Reshaping a Nanobody Against a Sorghum Reverse Transcriptase Zinc-Binding Domain Protein

The target is a reverse transcriptase zinc-binding domain-containing protein from Sorghum bicolor, and the chain used here may be only one domain of it. The binder is a nanobody, a single antibody domain that reaches its target mainly through three loops: CDR1, CDR2 and CDR3. Residues are numbered sequentially along each chain shown, not by an antibody scheme. Every structure and every outcome below comes from computer prediction; no assay has measured whether these designs bind.

Target sequence: MYHLFFICPFSQACWNFVGITWNLNLPHLGMIIDTRISFGNPVFMEVLITACRSIWCHRNNLIFDGKTCSLANWKAHFKHEFGLICIKSKPSRIDSLLLWLKSIS
Starting nanobody: EVQLQASGGGLVQAGGSLRLSCAASRSISSFLLMGWYRQAPGKQRELVASIFRSGNTNYPDSVKGRFAISRDNAENTVYLQMNSLKPEDTAVYYCNTLTEGLQDFWGQGTQVTVSS

Structure prediction before any mutation:
Amino acid sequence: MYHLFFICPFSQACWNFVGITWNLNLPHLGMIIDTRISFGNPVFMEVLITACRSIWCHRNNLIFDGKTCSLANWKAHFKHEFGLICIKSKPSRIDSLLLWLKSIS
Amino acid sequence: EVQLQASGGGLVQAGGSLRLSCAASRSISSFLLMGWYRQAPGKQRELVASIFRSGNTNYPDSVKGRFAISRDNAENTVYLQMNSLKPEDTAVYYCNTLTEGLQDFWGQGTQVTVSS
């Protein structure tokens, strides 16, 4: 992942909202492994992928549509996309995903 | 549109019990998740019980063994049975749902006060 993706104030606010703090002193694979351990919740990969995708979509909207940065809009988009993952997940995972989604509301 | 009506709060002595009710304005059988939260003055709102569409429940350690969440789909109501109440359980209690359409709704709170 791109270094500015983690350091930009907007991106940091997004990561903080989902409860992720990166150890930027580590190589990229090490950052992922370290953060998964610190996150401690088995839904980490779904959170990581969804947050990355939502940050990327939000930045594209700023560049191509002339929209301003909005953490509120990012949060709404993230929650919606994560909710879709919950609905499509195996029954054994749905409860854990929903519980986590509610914890960040 | 879902309206949630929380009730059953009140004043109780430590060691006592209360039962909270959360009545929904429509069928709850399809809701993905219903829950109870509480907020004491100067504190952040915290989860105290969840019930999923599957019927599974979840509790934080602070209330596990003392609180029990249940639902009655015929009455469109979710309950919180609170036993062995402590002064630290004093808070406003809110019910909440995440619907099958991924919409989040909150009830107004009901005050629970536990005297020592």
């Amino acid at each position: 992942m791109y270094h500015l993706f983690f350091i930009c104030p907007f991106s940091q606010a997004c990561w903080n909202f989902v409860g992720i703090t990166w150890n930027l002193n580590l190589p990229h694979l090490g950052m992922i492994i370290d953060t998964r351990i610190s996150f401690g919740n088995p839904v980490f990969m779904e959170v990581l992928i969804t947050a990355c995708r939502s940050i990327w979509c939000h930045r594209n909207n700023l560049i191509f549509d002339g929209k301003t940065c909005s953490l509120a809009n990012w949060k709404a988009h993230f929650k919606h996309e994560f909710g879709l993952i919950c609905i499509k997940s195996k029954p054994s995972r749905i409860d854990s995903l929903l519980l986590w989604l509610k914890s960040i509301s | 549109e879902v309206q949630l009506q929380a009730s059953g709060g009140g004043l109780v002595q430590a060691g006592g019990s209360l039962r909270l009710s959360c009545a929904a304005s429509r069928s709850i059988s399809s809701f993905l998740l219903m829950g109870w939260y509480r907020q004491a003055p100067g504190k952040q709102r915290e989860l105290v019980a969840s019930i999923f569409r599957s019927g599974n429940t979840n509790y934080p350690d602070s209330v596990k063994g003392r609180f029990a969440i249940s639902r009655d789909n015929a009455e469109n109501t979710v309950y919180l049975q609170m036993n062995s109440l402590k002064p630290e359980d004093t808070a406003v209690y809110y019910c909440n749902t995440l619907t099958e359409g991924l919409q989040d709704f909150w009830g107004q709170g009901t005050q629970v006060t536990v005297s020592s």

The site lies near the target's C-terminal end, mostly on helices. It mixes greasy side chains (I87, L98, L99) with charged ones (D95, K102). In the starting model, the binder's L32 and L33 in CDR1 rest on L98, and L33 also reaches K102. In CDR2, F52 covers D95, L98 and L99, S54 and N56 hydrogen-bond to D95, and N58 touches L99. In CDR3, N96 hydrogen-bonds to K102, D104 forms a salt bridge with the same lysine, and L102 sits against G83 and I87. This design is the first current lead.

The first round makes S54Q->no other change at that position, paired with N58W, both in CDR2. Written properly, the pair is S54->Q + N58->W. The modelled interface deteriorates, and the lead stays as it was. Before the change, S54 hydrogen-bonds to the target's D95 and N58 lies against L99; afterwards the model settles on no reliable placement for either new side chain. Both replacements are larger, so crowding is a possible reason, but the pair cannot be separated.

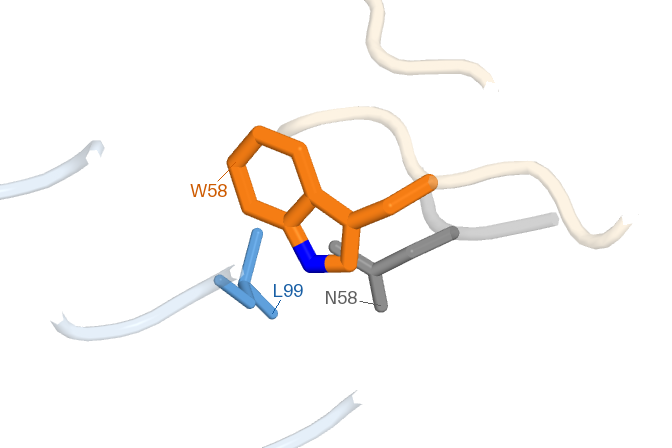
N58->W near the target's L99, with the old side chain in gray, the new one in orange and the target in blue. Dashes in these pictures mark polar contacts in a single prediction; a bond that most other predictions lack is treated as absent in the text.

The next round changes position 58 alone: N58->F. Predicted binding is greatly improved, and F58 is carried forward. The contact partner is the same before and after, the target's L99. A plausible reason is that a greasy aromatic ring suits a leucine better than asparagine's polar amide does.

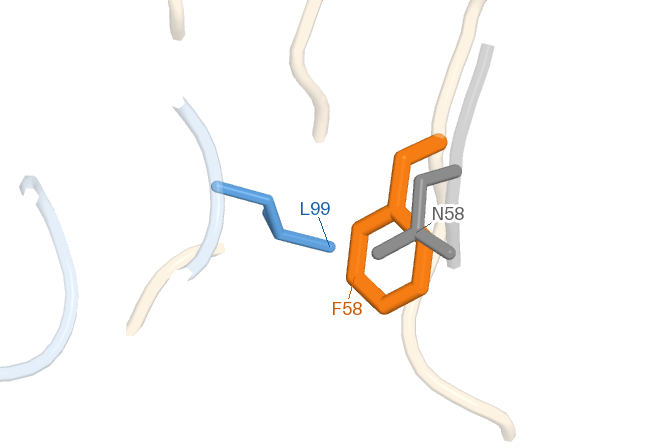
N58->F beside the target's L99.

Round three joins CDR1 and CDR3 with L32->Y + L102->Q. Predicted binding is sharply reduced, and neither mutation is kept. In the current lead, L32 rests on the target's L98, while L102 sits against G83, L84 and I87. The variant has no dependable modelled pose. Both mutations bring polar groups to greasy surroundings, which may be the cause, though the round cannot say which matters more.

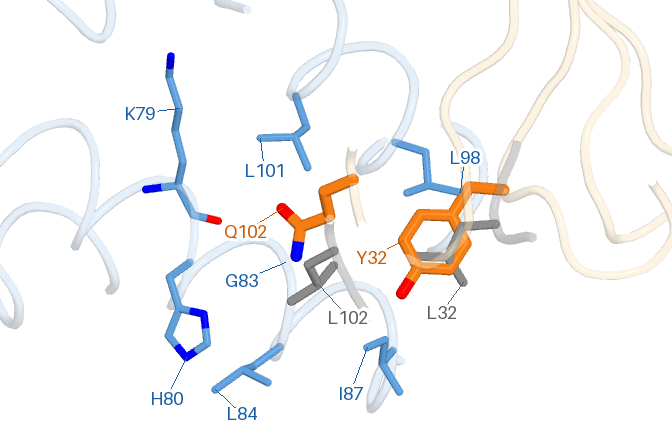
L32->Y and L102->Q, with the target's K79, H80, G83, L84, I87, L98 and L101.

Position 102 is now changed by itself, L102->Y. The modelled interface deteriorates badly, so L102 remains. The leucine's contacts with the target's G83, L84 and I87 are no longer reliably modelled. Tyrosine is bulkier than leucine and carries a polar hydroxyl, and either feature may fit poorly here.

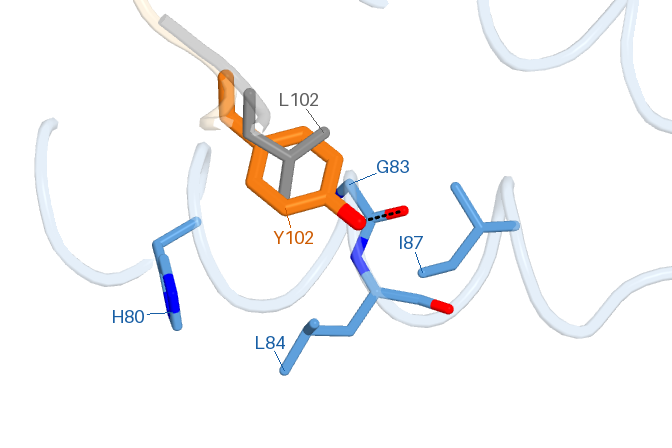
L102->Y near the target's H80, G83, L84 and I87.

Round five turns to the end of CDR3 with D104->S. Predicted binding is much reduced, and the current lead is unchanged. D104 forms a salt bridge with the target's K102, and the model offers no trustworthy position for its replacement. Serine has no charge to pair with the lysine, which is a likely part of the loss.

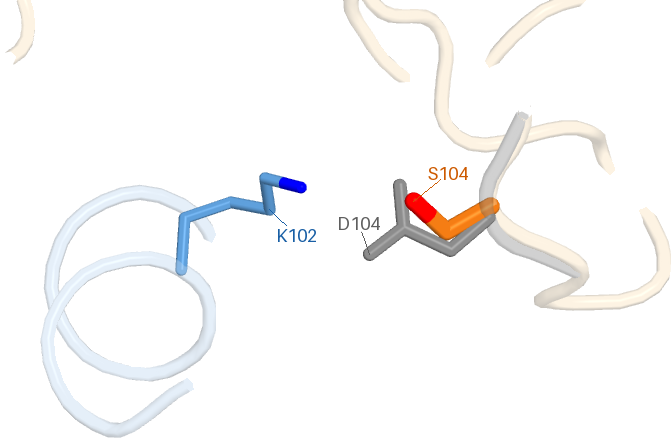
D104->S, laid onto the earlier design's pose, beside the target's K102.

The sixth round returns to position 102 with L102->A. Here too the modelled interface deteriorates greatly, and the mutation is dropped. The leucine's contacts with the target's G83, L84 and I87 again give way to an uncertain pose. Alanine is greasy but small, so it probably leaves much of that surface uncovered.

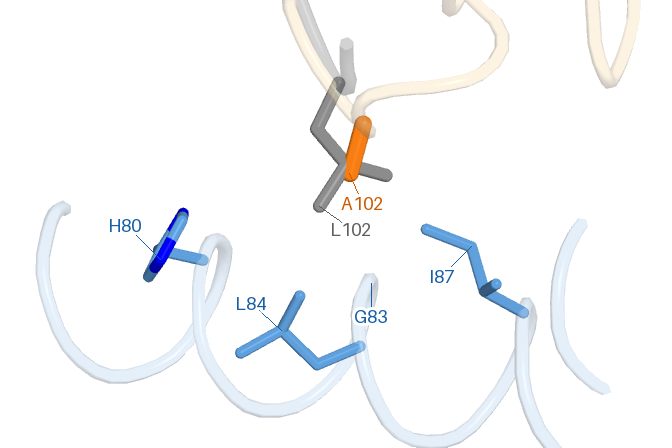
L102->A near the target's H80, G83, L84 and I87.

Round seven combines L33->A in CDR1 with L102->I in CDR3. Predicted binding is improved, and both mutations enter the current lead. A33 keeps contact with the target's K102 but gives up L98; I102 touches H80, G83 and I87. Elsewhere, the side chain of the binder's Y37 now hydrogen-bonds to the backbone of K102, and Y37 and S50 both lie against that lysine, while D104 loses its salt bridge with it. The smaller A33 may make room for this rearrangement, but the two mutations are not tested apart.

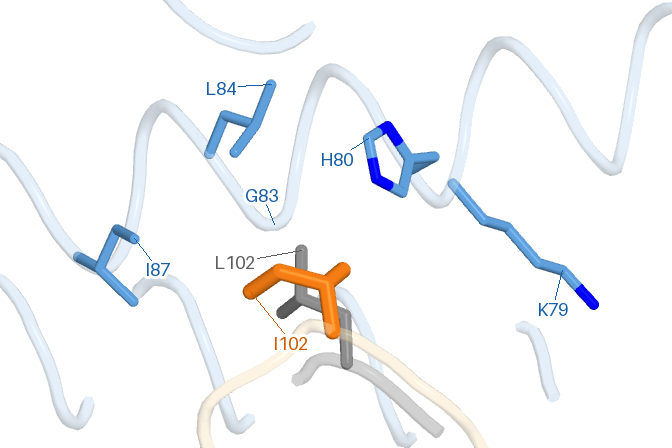
L102->I near the target's K79, H80, G83, L84 and I87.

The pair F58->N + N96->D follows, restoring the original residue in CDR2 and changing the start of CDR3. The modelled interface improves, and both are carried forward. N58 still touches the target's L99, as F58 did. At position 96, a hydrogen bond to K102 becomes a salt bridge, while Y37 no longer lies against K102 and I102 no longer reaches I87. Opposite charges may favor D96, but the round does not isolate its effect from that of N58.

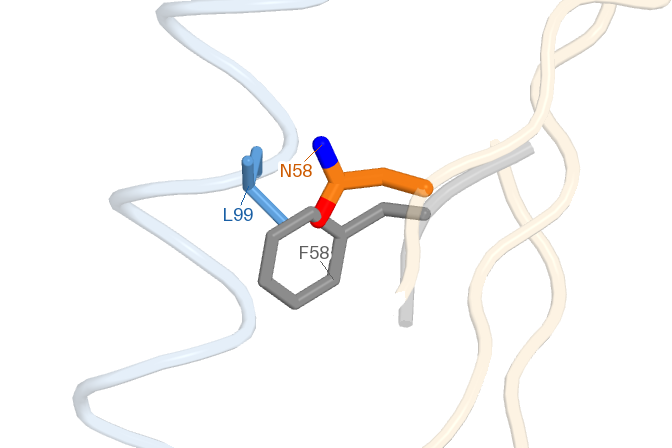
F58->N beside the target's L99.

Round nine tests I102->S. Predicted binding is reduced, and I102 stays. The isoleucine lies against the target's H80 and G83; serine keeps G83 and hydrogen-bonds through its side chain to the backbone of H80. That added bond does not rescue the prediction, perhaps because serine offers less greasy surface.

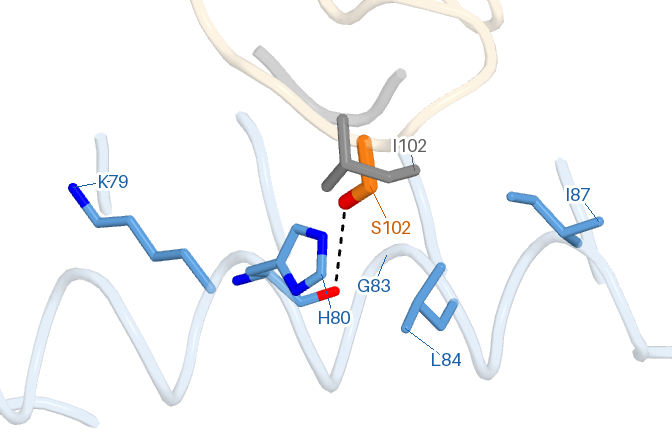
I102->S near the target's K79, H80, G83, L84 and I87.

Two CDR3 positions change together in D96->T + G101->L. The modelled interface is far worse, and the current lead is kept. T96 still hydrogen-bonds to the target's K102, but the D96 salt bridge is gone. L101 finds no lasting contact, where G101 only grazes H80. The binder's T97 backbone and D104 gain bonds to K102, while A33, Y37 and L47 lose contact with it. Losing the charge at 96 may contribute, yet the added bulk at 101 is an equally open explanation.

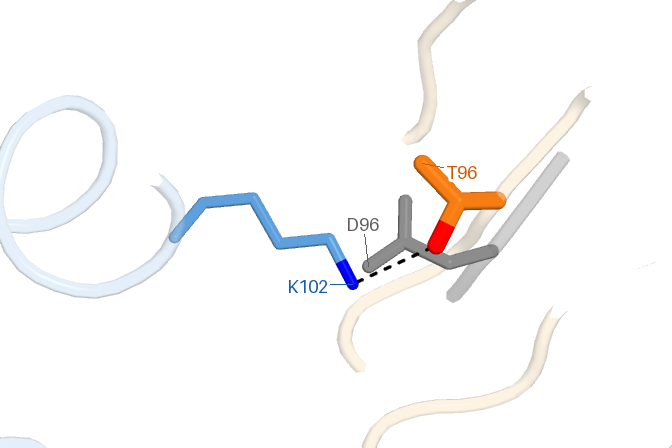
D96->T beside the target's K102.

In round eleven the mutations are D96->N + D104->E. Predicted binding is essentially unchanged, so the lead is not replaced. N96 hydrogen-bonds to the target's K102 in place of the salt bridge. E104 forms a salt bridge with K79 and a hydrogen bond to S105, which D104 only brushes, and Y37 and W106 also come to rest on S105. Perhaps the charge pairing gained at 104 offsets the one lost at 96.

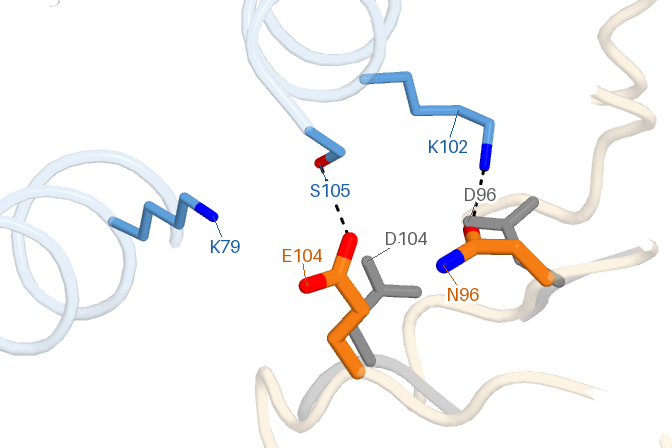
D96->N and D104->E, with the target's K79, K102 and S105.

F52->Y + I102->L comes next, spanning CDR2 and CDR3. The modelled interface deteriorates, and neither mutation is adopted. Y52 touches the same target residues as F52: D95, L98 and L99. L102 keeps G83 and gains L84 and I87, but gives up H80. These contacts do not explain the decline, and the pair leaves its source open.

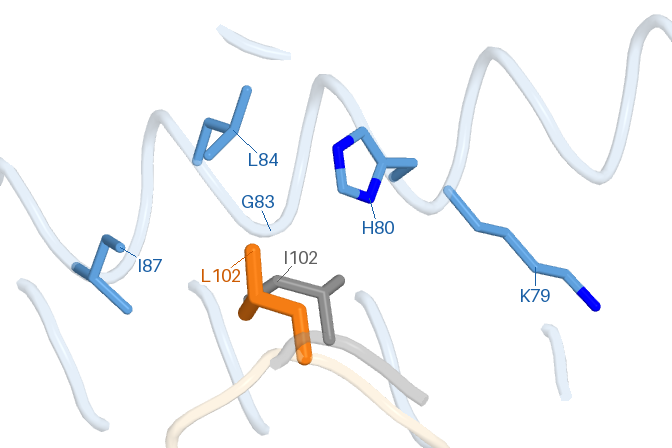
I102->L near the target's K79, H80, G83, L84 and I87.

The same CDR3 mutation appears with a different partner in S50->W + I102->L. Predicted binding is greatly reduced, and the current lead stands. S50 only grazes the target's L99 and K102, whereas W50 lies against L98 and K102. L102 touches G83 and I87. Y37 gains packing on K102 and D104 regains its salt bridge there, but Y37 loses its hydrogen bond to the K102 backbone, and A33 and L47 lose their contacts with that lysine. Tryptophan's size may disturb these neighbors, although I102->L could also contribute.

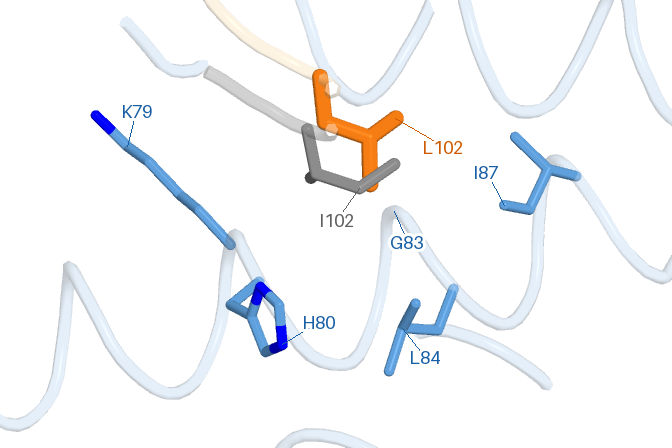
I102->L, from the pair with S50->W, near the target's K79, H80, G83, L84 and I87.

Round fourteen makes F52->H + G101->Y. The modelled interface suffers a large deterioration, and both mutations are discarded. F52 covers the target's D95, L98 and L99, while G101 barely meets H80; the model places neither replacement with confidence. Histidine is more polar than phenylalanine and may suit the leucines less well, but the bulky Y101 is not ruled out as the cause.

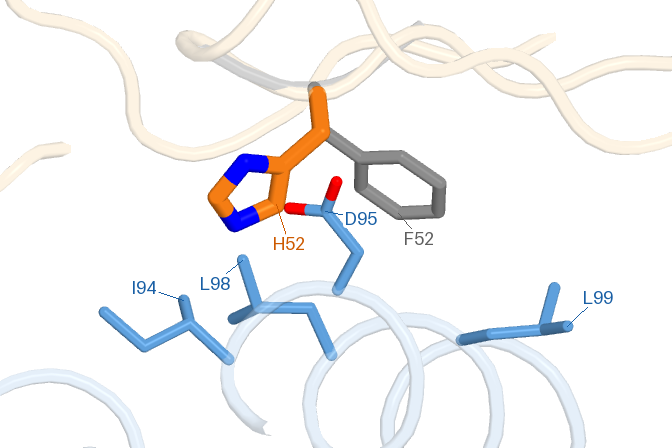
F52->H, laid onto the earlier design's pose, near the target's I94, D95, L98 and L99.

Now N58->Y in CDR2 is joined with L98->K in CDR3, the latter on the binder. Predicted binding is reduced, and the lead remains. Y58 holds the contact with the target's L99. The binder's L98 only skims the target's L98 and L101, while K98 rests on L101, and I102 regains I87. A charged lysine among leucines is a plausible weakness, but the pair does not prove it.

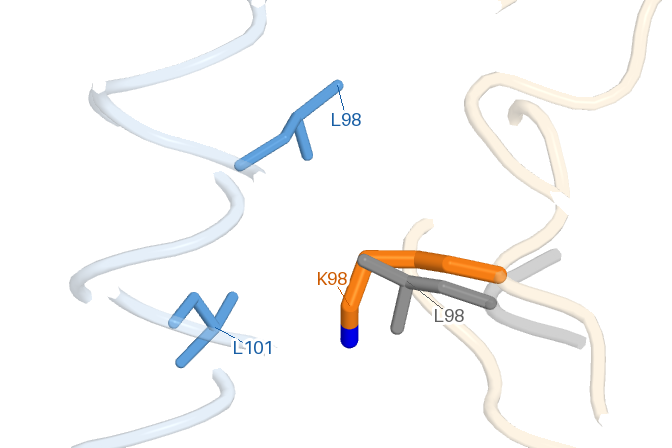
The binder's L98->K near the target's L98 and L101.

Round sixteen changes one CDR2 residue, N56->F. Predicted binding is strongly reduced, and N56 is retained. Asparagine hydrogen-bonds to the target's D95; phenylalanine merely lies against it, even as I102 gains contact with I87. The likely reason is that a greasy ring cannot replace a polar partner for the acid.

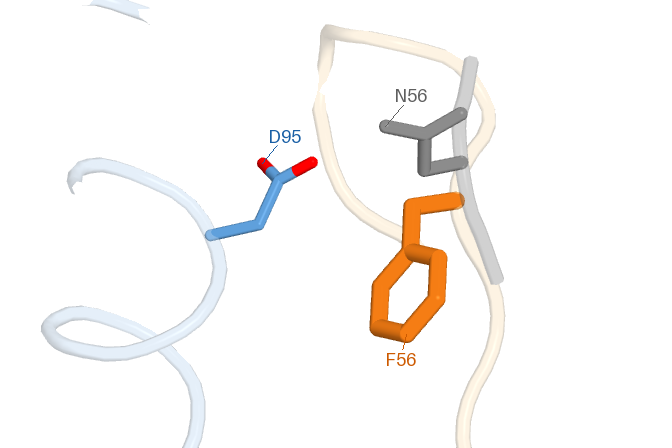
N56->F beside the target's D95.

A neighboring position is tested with S54->R. The modelled interface becomes far worse, and S54 stays. The serine's hydrogen bond to the target's D95 is replaced by a salt bridge, and I102 also touches I87. On paper this looks favorable, so the listed contacts do not explain the result.

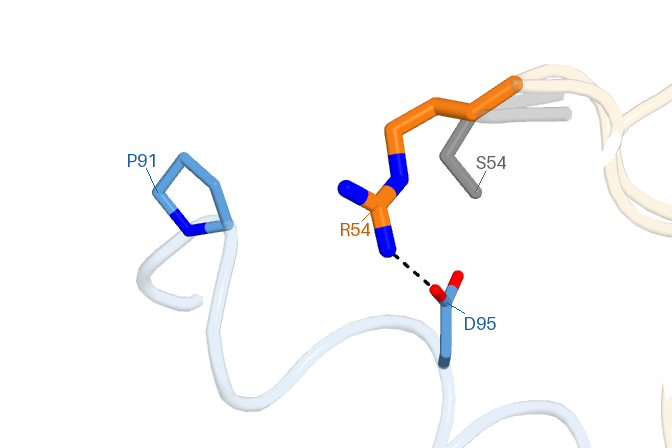
S54->R near the target's P91 and D95.

Position 56 is revisited with N56->I. Again predicted binding falls greatly, and the mutation is not carried forward. Isoleucine rests on the target's D95 without the hydrogen bond that N56 makes. As with phenylalanine, a side chain that cannot hydrogen-bond seems poorly suited to this acid.

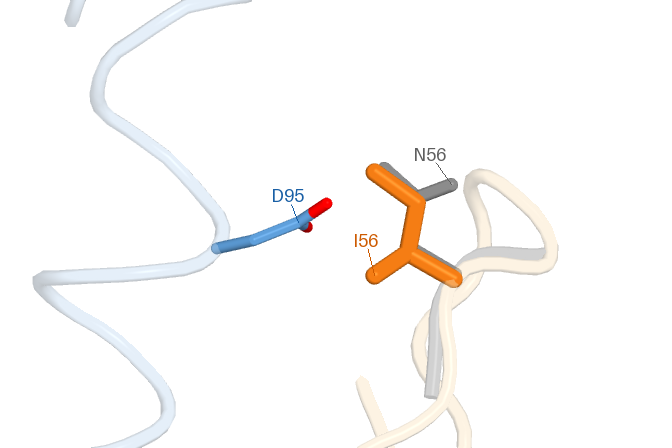
N56->I beside the target's D95.

The overall best design is therefore the lead formed in round eight. It differs from the starting nanobody by L33->A, N96->D and L102->I, is predicted to bind far better, and has a confidently modelled interface.

Final nanobody: EVQLQASGGGLVQAGGSLRLSCAASRSISSFLAMGWYRQAPGKQRELVASIFRSGNTNYPDSVKGRFAISRDNAENTVYLQMNSLKPEDTAVYYCDTLTEGIQDFWGQGTQVTVSS

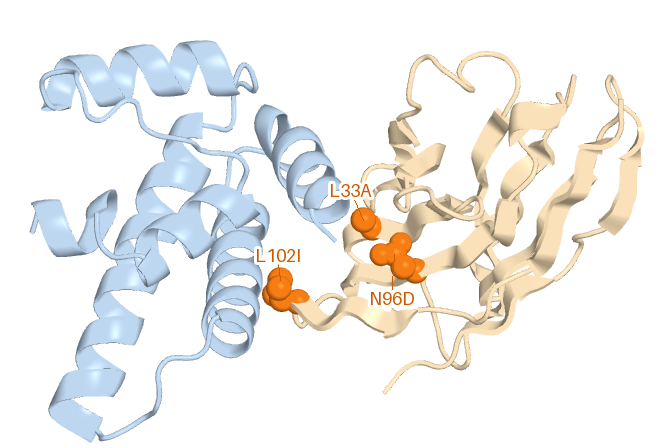
The whole final complex, with the target in pale blue, the binder in pale orange and the side chains that differ from the start as orange spheres.

What does this target want from a binder? The predictions favor a greasy CDR surface over the target's leucines, flanked by polar groups that answer D95 and K102. F52 covers L98 and L99 and is best left as phenylalanine, though its replacements were tried only in pairs. At 102, a mid-sized greasy side chain is favored: alanine, serine and tyrosine each do worse alone, while the choice between leucine and isoleucine is never isolated.

Facing D95, N56 is best kept, since both greasy replacements fail badly in the model. S54 also looks worth keeping; even an arginine that pairs with D95 is predicted to do much worse, so a new salt bridge is no guarantee of a gain. Facing K102, an acid at 96 is a reasonable choice, but asparagine does about as well when E104 accompanies it. D104 matters in the early lead, yet later designs do without its salt bridge to K102, so its value depends on the surrounding contacts.

Position 58 also depends on context. Phenylalanine helps greatly at first, but asparagine returns in an improved pair. Small A33 belongs to a successful pair as well, so its own share is unknown. The predictions advise caution with bulk at 50 and 101 and with a positive charge at the binder's position 98, though each of these was tested only alongside another mutation.